The target, a bacterial DUF2531 family protein: MTLLSSLLLTVALTGQASPPTPDPVVNDAVSVCQQFVHVRLGNAVKPDEIRVQPVPKRAGEWLVDGKIKGPEGPLLFACLLRQGERWELLNFSLWAPQPLNSA

The starting binder, a nanobody of 124 residues: AVQLQASGGGFVQPGGSLRLSCAASGFTDSLDIMGWFRQAPGKEREFVSYIFLIVGRTYYADSVKGRFTISRDNSKNTVYLQMNSLRAEDTATYYCAKRDMNGVISSIDGYIYWGQGTQVTVSS

This is the structural model for those sequences.
């Protein structure tokens, strides 16, 4: 038994900068959408290039979109959400930029 | 059935511009997307650009980013592809496509409807 393994329990100080977030509702929308992404693809995926915007003329509705490095190439995702005490998923899509040609 | 009518192709010199149009039957208020794909002879069809119909959010392939602009006019059920700074490698048949994502909460694949192609030729 080596005694060196006890030092690996010391907290690693690897910083992970969060993207700047100007607004609590944006943070909530991103968090909710990422949970759905993780349900579909597992917790190891890292969504990237995440963008959030309100849906014009549809108060309380938000689009969250971004991309993921998927197992067979890049994937795009989008969540259409309704804001509330419990956020509601109105629609969710996950697709490859190249068409998946199903004859 | 969804019908897509693409037009606006032609012959142009390198550095020139063209604008493609695609008229579609009806837009939706959901996550449906429309876009452009292209295929050169002997090559696989490749993604060019998407637009979300509900918000106008856009995506571009790296090879066209900064040169091509996708846009929409919902009142005319039409999307456009403005192609600037054209190069020989942009020569291809360009296809308009629509992906219907309504009614499916989590799908990696949705239906894709294809228009007829319009030829773009960039040659000196």

The site lay across the target's strands and adjoining loops. Target Leu63, Leu76, Ala78, Leu80 and Trp95 formed a hydrophobic surface, bordered by the charged Arg51 and Asp65. All three binder CDRs made contact, while the framework met the target loop from Pro97 to Pro99. Numbering is sequential along each chain and follows no antibody scheme.

Every structure and outcome here was computed, and none has been tested experimentally. Each candidate was built on, and compared with, the best design so far, called the reference.

## Candidate 1: M101F

With M101F, the binder was predicted to bind about as avidly as before. In CDR3, Met101 had rested against target Ser93 and Trp95. The phenyl ring kept Ser93 and reached target Ala78, Asn91 and Phe92 but left Trp95, which looks like an even trade. Methionine stayed.

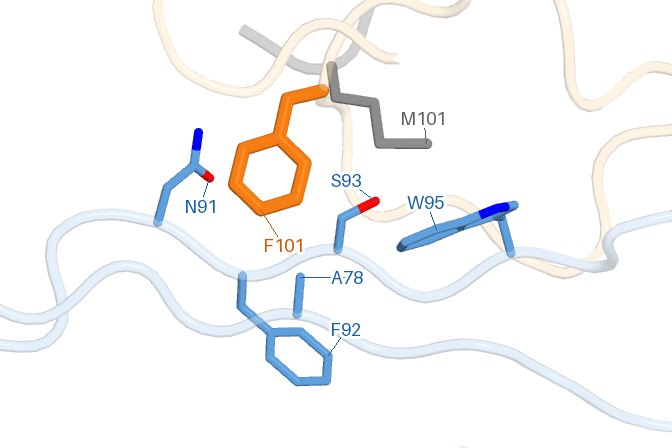
M101F beside target Ala78, Asn91, Phe92, Ser93 and Trp95, with the old side chain gray, the new one orange and target residues blue. Dashes in these pictures mark polar contacts in a single prediction; the text counts only contacts that most of the models share.

## Candidate 2: V55K/N102E

Compared with the reference, the binder carrying V55K/N102E showed a loss of predicted affinity and was set aside. Binder Val55, in CDR2, had nestled among target Gln53, Val55, Pro56 and Leu63, whereas Asn102 in CDR3 only grazed target Asn91. No reliable pose emerged. A charged lysine in that largely nonpolar patch is a plausible cause, though the glutamate may have contributed.

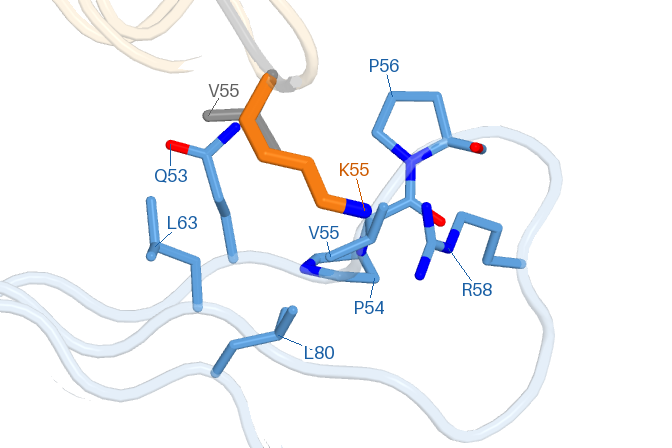
V55K laid onto the earlier design's pose, near target Gln53, Val55, Pro56 and Leu63.

## Candidate 3: S30T/Y59M

With S30T/Y59M, the modelled grip was worse, and the reference stood. Ser30 in CDR1 had no lasting contact, but Tyr59 in CDR2 had hydrogen-bonded to target Arg51 and Asp65. Methionine has no hydroxyl to offer them, which may explain the loss, although the candidate could not be placed with confidence and neither change was tried alone.

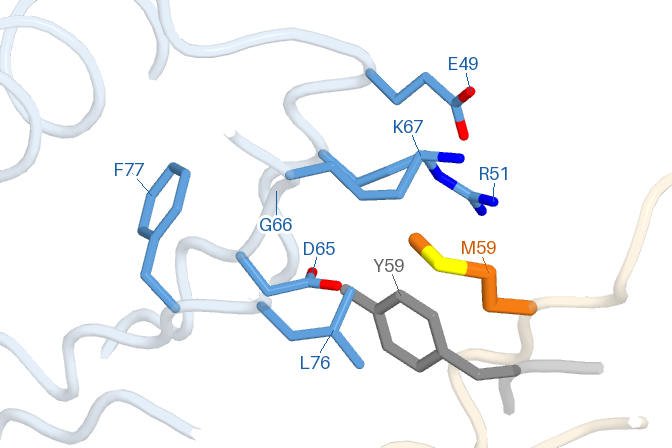
Y59M with target Arg51, Asp65, Lys67 and Leu76.

## Candidate 4: S107L

After S107L, the binder was expected to hold on about as tightly as the reference. Ser107 in CDR3 had skimmed target Arg40 and Leu94. Leucine merely brushed Leu94, apparently finding little surface to bury, and binder Ile112 lost its contact with target Pro99. The change was dropped.

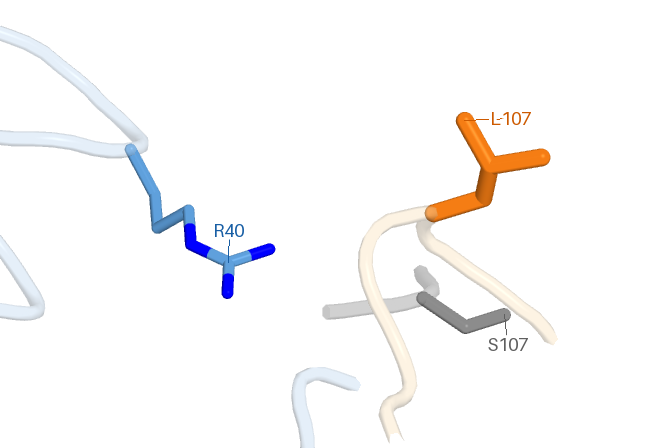
S107L beside target Arg40.

## Candidate 5: S107N

The computed effect of S107N on binding was neutral. Asparagine, like leucine, made only glancing contact with target Leu94. Since polar and hydrophobic replacements fared alike, this CDR3 position probably contributed little, and it remained serine.

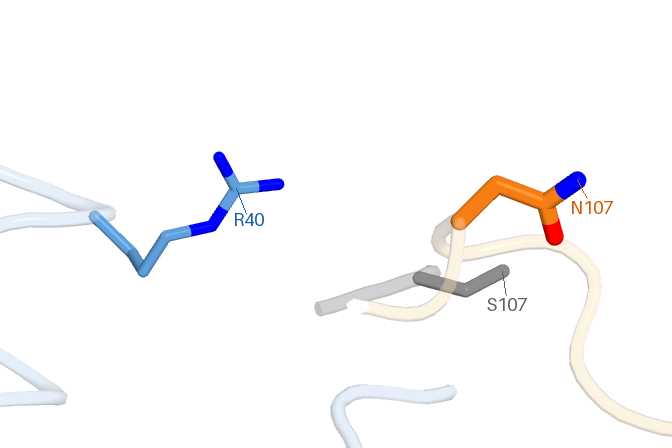
S107N beside target Arg40.

## Candidate 6: F52I

With F52I, the binder was predicted to bind more avidly, and it became the reference. Phe52 in CDR2 had lain against target Ala78 and Trp95. The smaller isoleucine only just reached those residues and target Leu63, and binder Met101 came away from Trp95. The contacts do not explain the gain, though the ring may have been too bulky for the space.

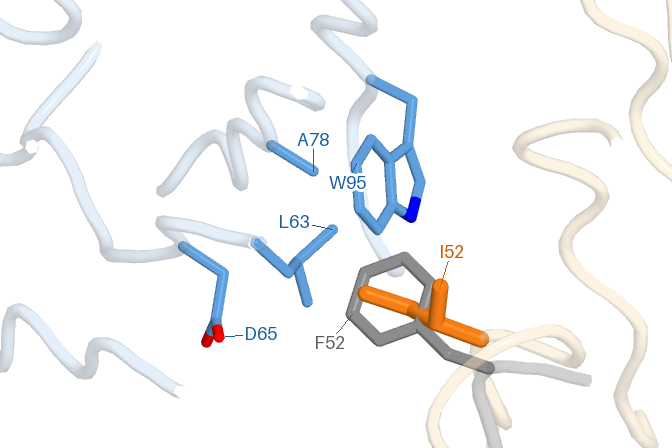
F52I among target Leu63, Asp65, Ala78 and Trp95.

## Candidate 7: G103N

Against the new reference, G103N left predicted affinity essentially unchanged and was not kept. Gly103 in CDR3 had lightly touched target Leu90 and Asn91, while asparagine found no steady partner. Elsewhere, binder Tyr50 gained a hydrogen bond to the backbone of target Pro97, and framework Trp114 lost contact with target Pro99.

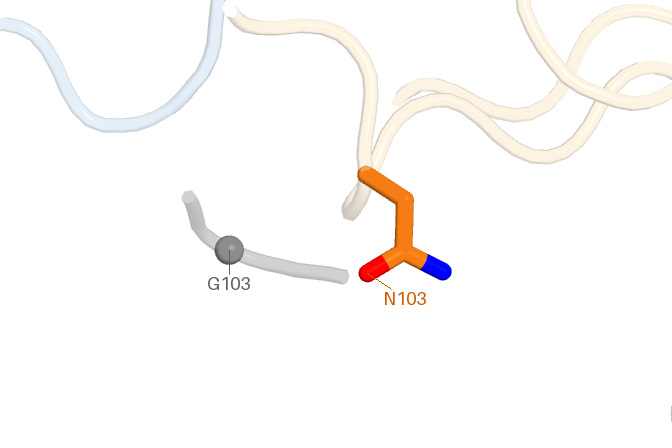
G103N, with the old binder laid onto the new pose and no target residue near enough to draw.

## Candidate 8: R99Y

With R99Y, the modelled binder gripped the target worse, so arginine stayed. In the reference, Arg99 of CDR3 lay against target Trp95 and hydrogen-bonded to target Ser93 and the Leu94 backbone. Tyrosine kept only the tryptophan contact, and binder Trp114 parted from target Pro99. The rigid ring may have given up those bonds without fitting any better in return.

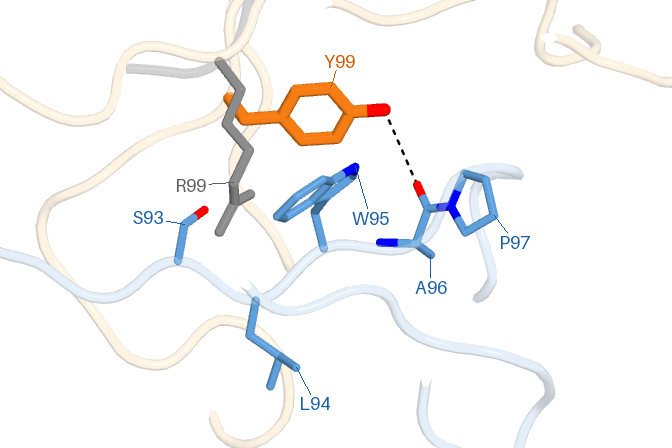
R99Y alongside target Ser93, Leu94 and Trp95.

## Candidate 9: R57L/S106F

After R57L/S106F, the binder was expected to hold on far more loosely, and both changes were discarded. Arg57 in CDR2, despite lying against the like-charged target Arg51, had made a salt bridge to target Asp65 and a hydrogen bond to target Gln53. The backbone of Ser106 in CDR3 had bonded to target Arg40. The candidate had no dependable pose. Leucine cannot form the salt bridge, but the bulk of phenylalanine could also have mattered.

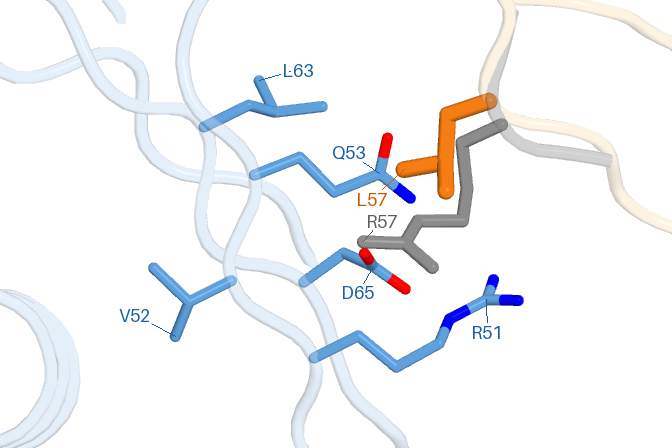
R57L near target Arg51, Gln53 and Asp65.

## Candidate 10: V55W/I108M

The computed effect of V55W/I108M on binding was strongly unfavorable, and the reference stood. Binder Val55 had fitted against target Gln53, Val55 and Leu63, and Ile108 in CDR3 against target Leu75 and Leu94. Both replacements are hydrophobic, which suggests a problem of size or shape, but the pose was too uncertain to locate it.

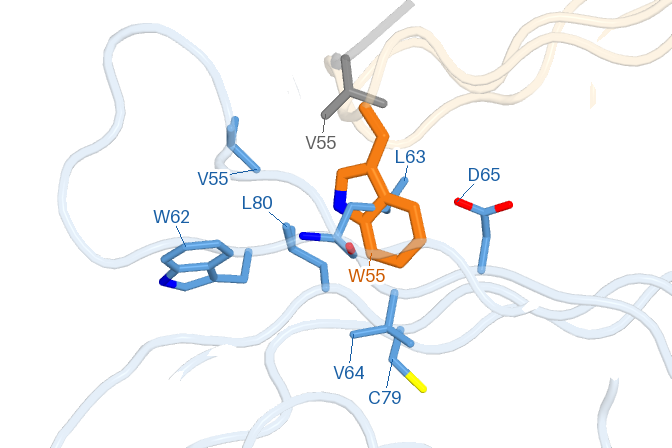
V55W laid onto the earlier design's pose, near target Val55, Leu63 and Leu80.

## Candidate 11: I33Y

With I33Y, the binder was predicted to bind far less avidly, so isoleucine was retained. Ile33 in CDR1 had pressed against target Trp95, and with tyrosine there the binder found no convincing placement. This change came alone, so the loss belongs to it. Most likely the space beside the indole could not take a long ring with a polar tip.

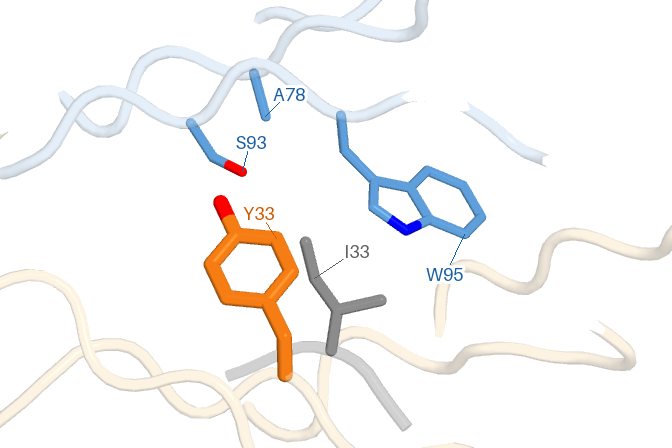
I33Y with target Ala78, Ser93 and Trp95.

## Candidate 12: M101F/I105D

Relative to the reference, M101F/I105D brought no real change in predicted affinity and was not carried forward. Binder Met101 had touched target Phe92 and Ser93, and phenylalanine added target Leu63, Ala78, Leu80 and Asn91. Ile105 in CDR3 had grazed target Arg40 and Phe92, whereas aspartate made no lasting contact. Binder Trp114 also lost target Pro99. As before, the wider reach of Phe101 came with no net advantage.

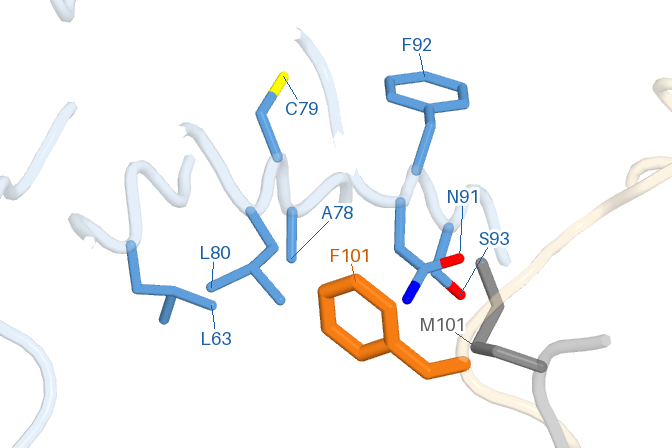
M101F among target Leu63, Ala78, Leu80, Asn91, Phe92 and Ser93.

## Candidate 13: V55S/I108Y

With V55S/I108Y, the modelled grip was much worse, and the pair was dropped. There was no trustworthy pose to inspect. Serine would offer less nonpolar surface than valine to target Val55 and Leu63, while tyrosine might crowd target Leu75 and Leu94, where binder Ile108 had sat. Either could account for the result.

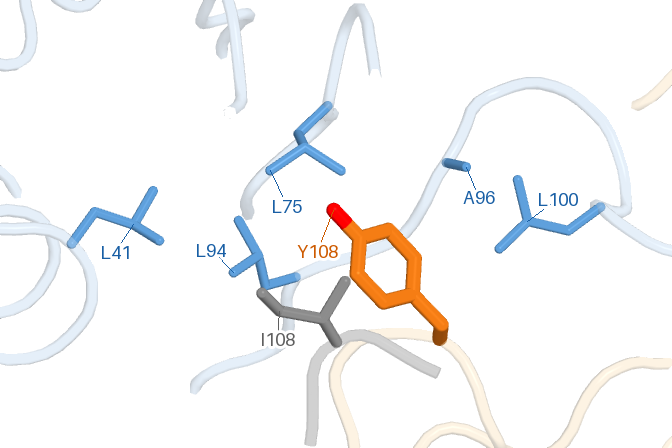
I108Y near target Leu41, Leu75 and Leu94.

## Candidate 14: R99I/I105L

After R99I/I105L, the binder was expected to hold on about as tightly as the reference, which stayed in place. Binder Ile99 kept contact with target Trp95 but lacked arginine's hydrogen bonds. Binder Leu105 settled on target Leu94 as binder Ile108 left it. In CDR2, Tyr50 gained a bond to the target Pro97 backbone and Tyr59 reached Trp95. These gains may have offset the losses, suggesting that arginine's bonds were replaceable.

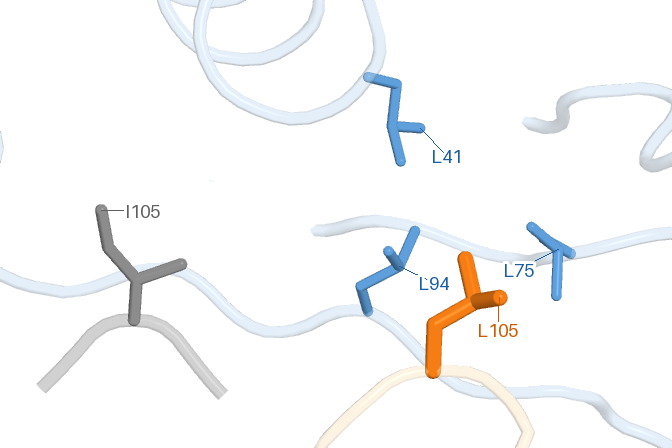
I105L near target Leu41, Leu75 and Leu94, with the old binder laid onto the new pose.

## Candidate 15: S30G/R99L

The computed effect of S30G/R99L on binding was favorable, and this candidate became the reference. Binder position 30 exchanged a faint contact with target Arg58 for one with target Asn91. Leu99 gave up arginine's hydrogen bonds but stayed on target Trp95, now joined by binder Tyr59 and Met101. Binder Tyr50 bonded to the target Pro97 backbone, while Trp114 lost target Pro99. Leucine may fit the indole better than tyrosine or the β-branched isoleucine, but its share cannot be separated from that of the flexible glycine.

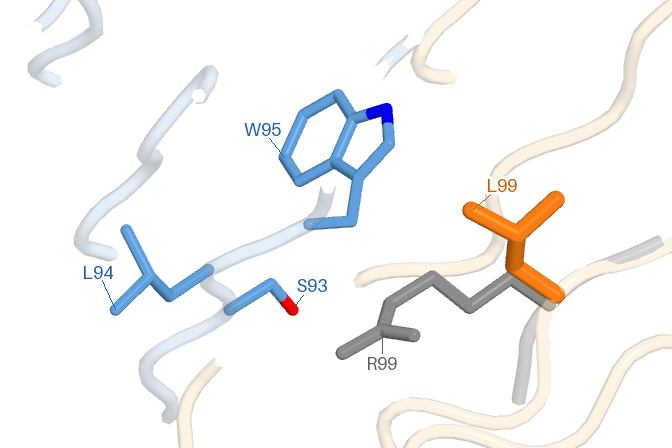
R99L alongside target Ser93, Leu94 and Trp95.

## Candidate 16: Y59R

With Y59R, the binder was predicted to bind far less avidly, and tyrosine stayed. Binder Tyr59 had been hydrogen-bonding to target Asp65 while leaning on target Leu76 and Trp95. Arginine yielded no credible pose. It might in principle pair with Asp65, but would add positive charge near target Arg51 and binder Arg57. Together with the earlier methionine candidate, this suggests that the site suits a ring bearing a hydroxyl.

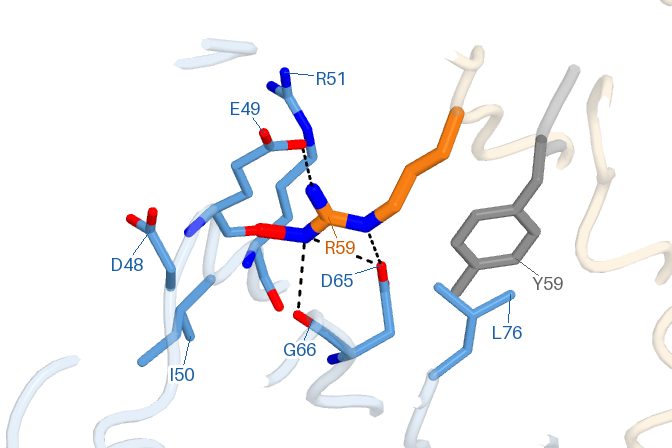
Y59R with target Glu49, Arg51, Asp65 and Leu76.

## Candidate 17: L31I/D109N

Compared with the reference, the binder carrying L31I/D109N gained predicted affinity and took its place. In CDR1, Ile31 kept leucine's contacts with target Ala78, Leu80, Asn91 and Phe92 and extended to Leu63, Cys79 and Ser93. In CDR3, Asp109 had lacked a steady partner. Asn109 made a backbone-to-backbone hydrogen bond with target Leu94, bonded to the backbone of target Ala96, and lay against target Trp95 and Pro99. Binder Ile52 and Ile108 also closed on Trp95, and binder Ile54 traded target Arg58 for Leu80.

A neutral amide is easier to bury than a carboxylate and can donate a hydrogen bond, while isoleucine's branching may better match the strand surface. Either or both could underlie the gain.

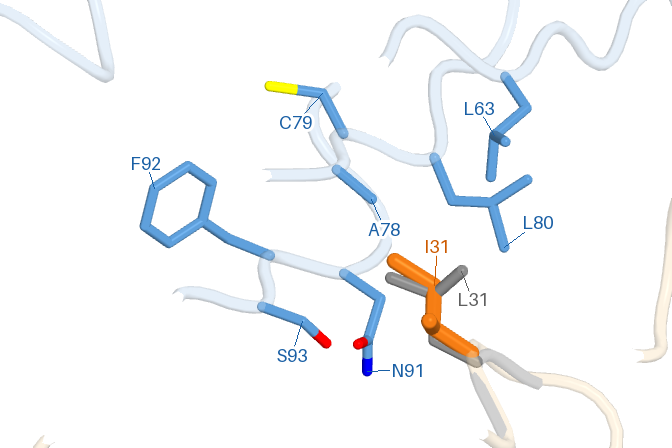
L31I among target Leu63, Ala78, Cys79, Leu80, Asn91, Phe92 and Ser93.

## Candidate 18: I31F/R57L

With I31F/R57L, the modelled binder gripped far worse, and neither change was kept. Its placement was unresolved. Phenylalanine may have overfilled the space that binder Ile31 occupied around target Ala78 and Leu80, and leucine could not keep the salt bridge from binder Arg57 to target Asp65. Both candidates containing R57L fared badly, though neither isolated it.

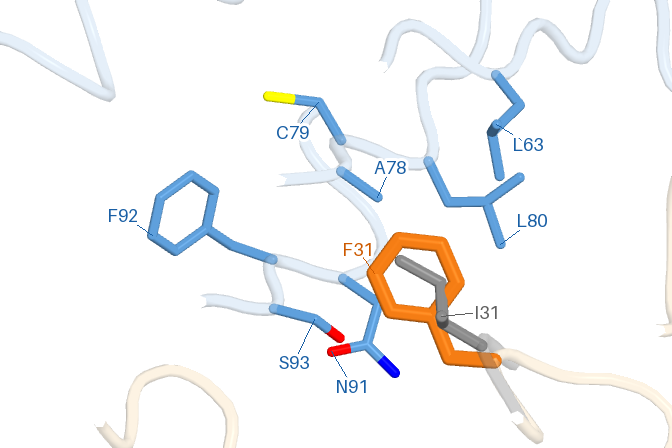
I31F with target Leu63, Ala78, Leu80 and Phe92.

## Candidate 19: V55F/N102R

After V55F/N102R, the binder was expected to hold on much more loosely, leaving the reference unchanged. Binder Asn102 had no stable contact to lose, whereas binder Val55 had sat against target Gln53, Val55 and Leu63. Crowding by the ring therefore seems the likelier cause, but without a reliable pose the added arginine cannot be excluded.

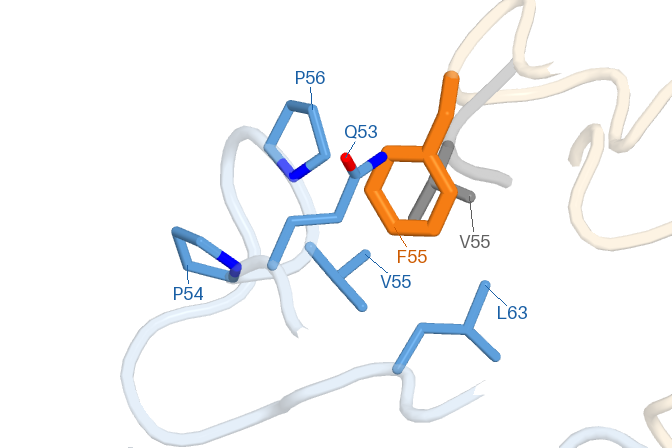
V55F near target Gln53, Val55, Pro56 and Leu63.

## The resulting design

The best design overall was candidate 17, carrying S30G/L31I/F52I/R99L/D109N. It was predicted to bind far better than the start, with a confidently modelled interface.

Its sequence: AVQLQASGGGFVQPGGSLRLSCAASGFTDGIDIMGWFRQAPGKEREFVSYIILIVGRTYYADSVKGRFTISRDNSKNTVYLQMNSLRAEDTATYYCAKLDMNGVISSINGYIYWGQGTQVTVSS

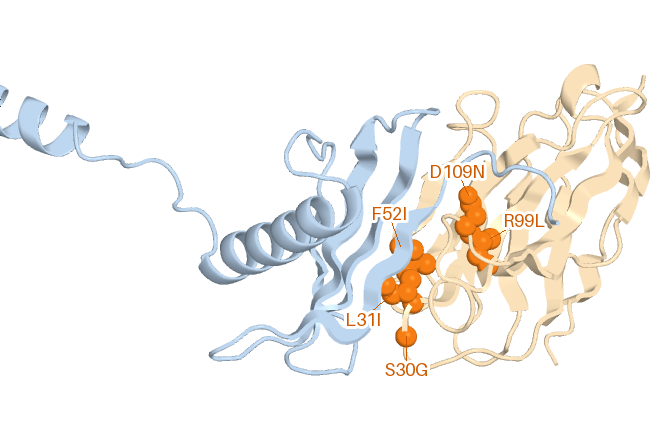
The whole final complex, with the target pale blue, the binder pale orange and the side chains that differ from the start as orange spheres.

The predictions favor aliphatic side chains of moderate size over the target's hydrophobic strands. Binder Ile31 covered the surface around target Ala78 and Leu80, binder Val55 met target Val55 and Leu63, and binder Ile33, Ile52, Leu99, Met101 and Ile108 gathered around target Trp95.

Around that core, they favor specific polar partners: binder Arg57 and Tyr59 for target Asp65, and a neutral Asn109 along the target backbone from Leu94 to Ala96. The aromatic binder residues Phe37, Phe47 and Tyr50 supported the target's proline-rich loop. Binder positions 103, 105 and 107 tolerated the replacements tried without benefit, as did position 101.

They argue against tyrosine at binder position 33 or 99 and prefer isoleucine to phenylalanine at 52. They also disfavor replacing Tyr59, most clearly with arginine. On the less direct evidence of paired changes, they discourage a ring at 31, the loss of Arg57, a longer or aromatic residue at 108, and a bulky, charged or small polar residue in place of binder Val55.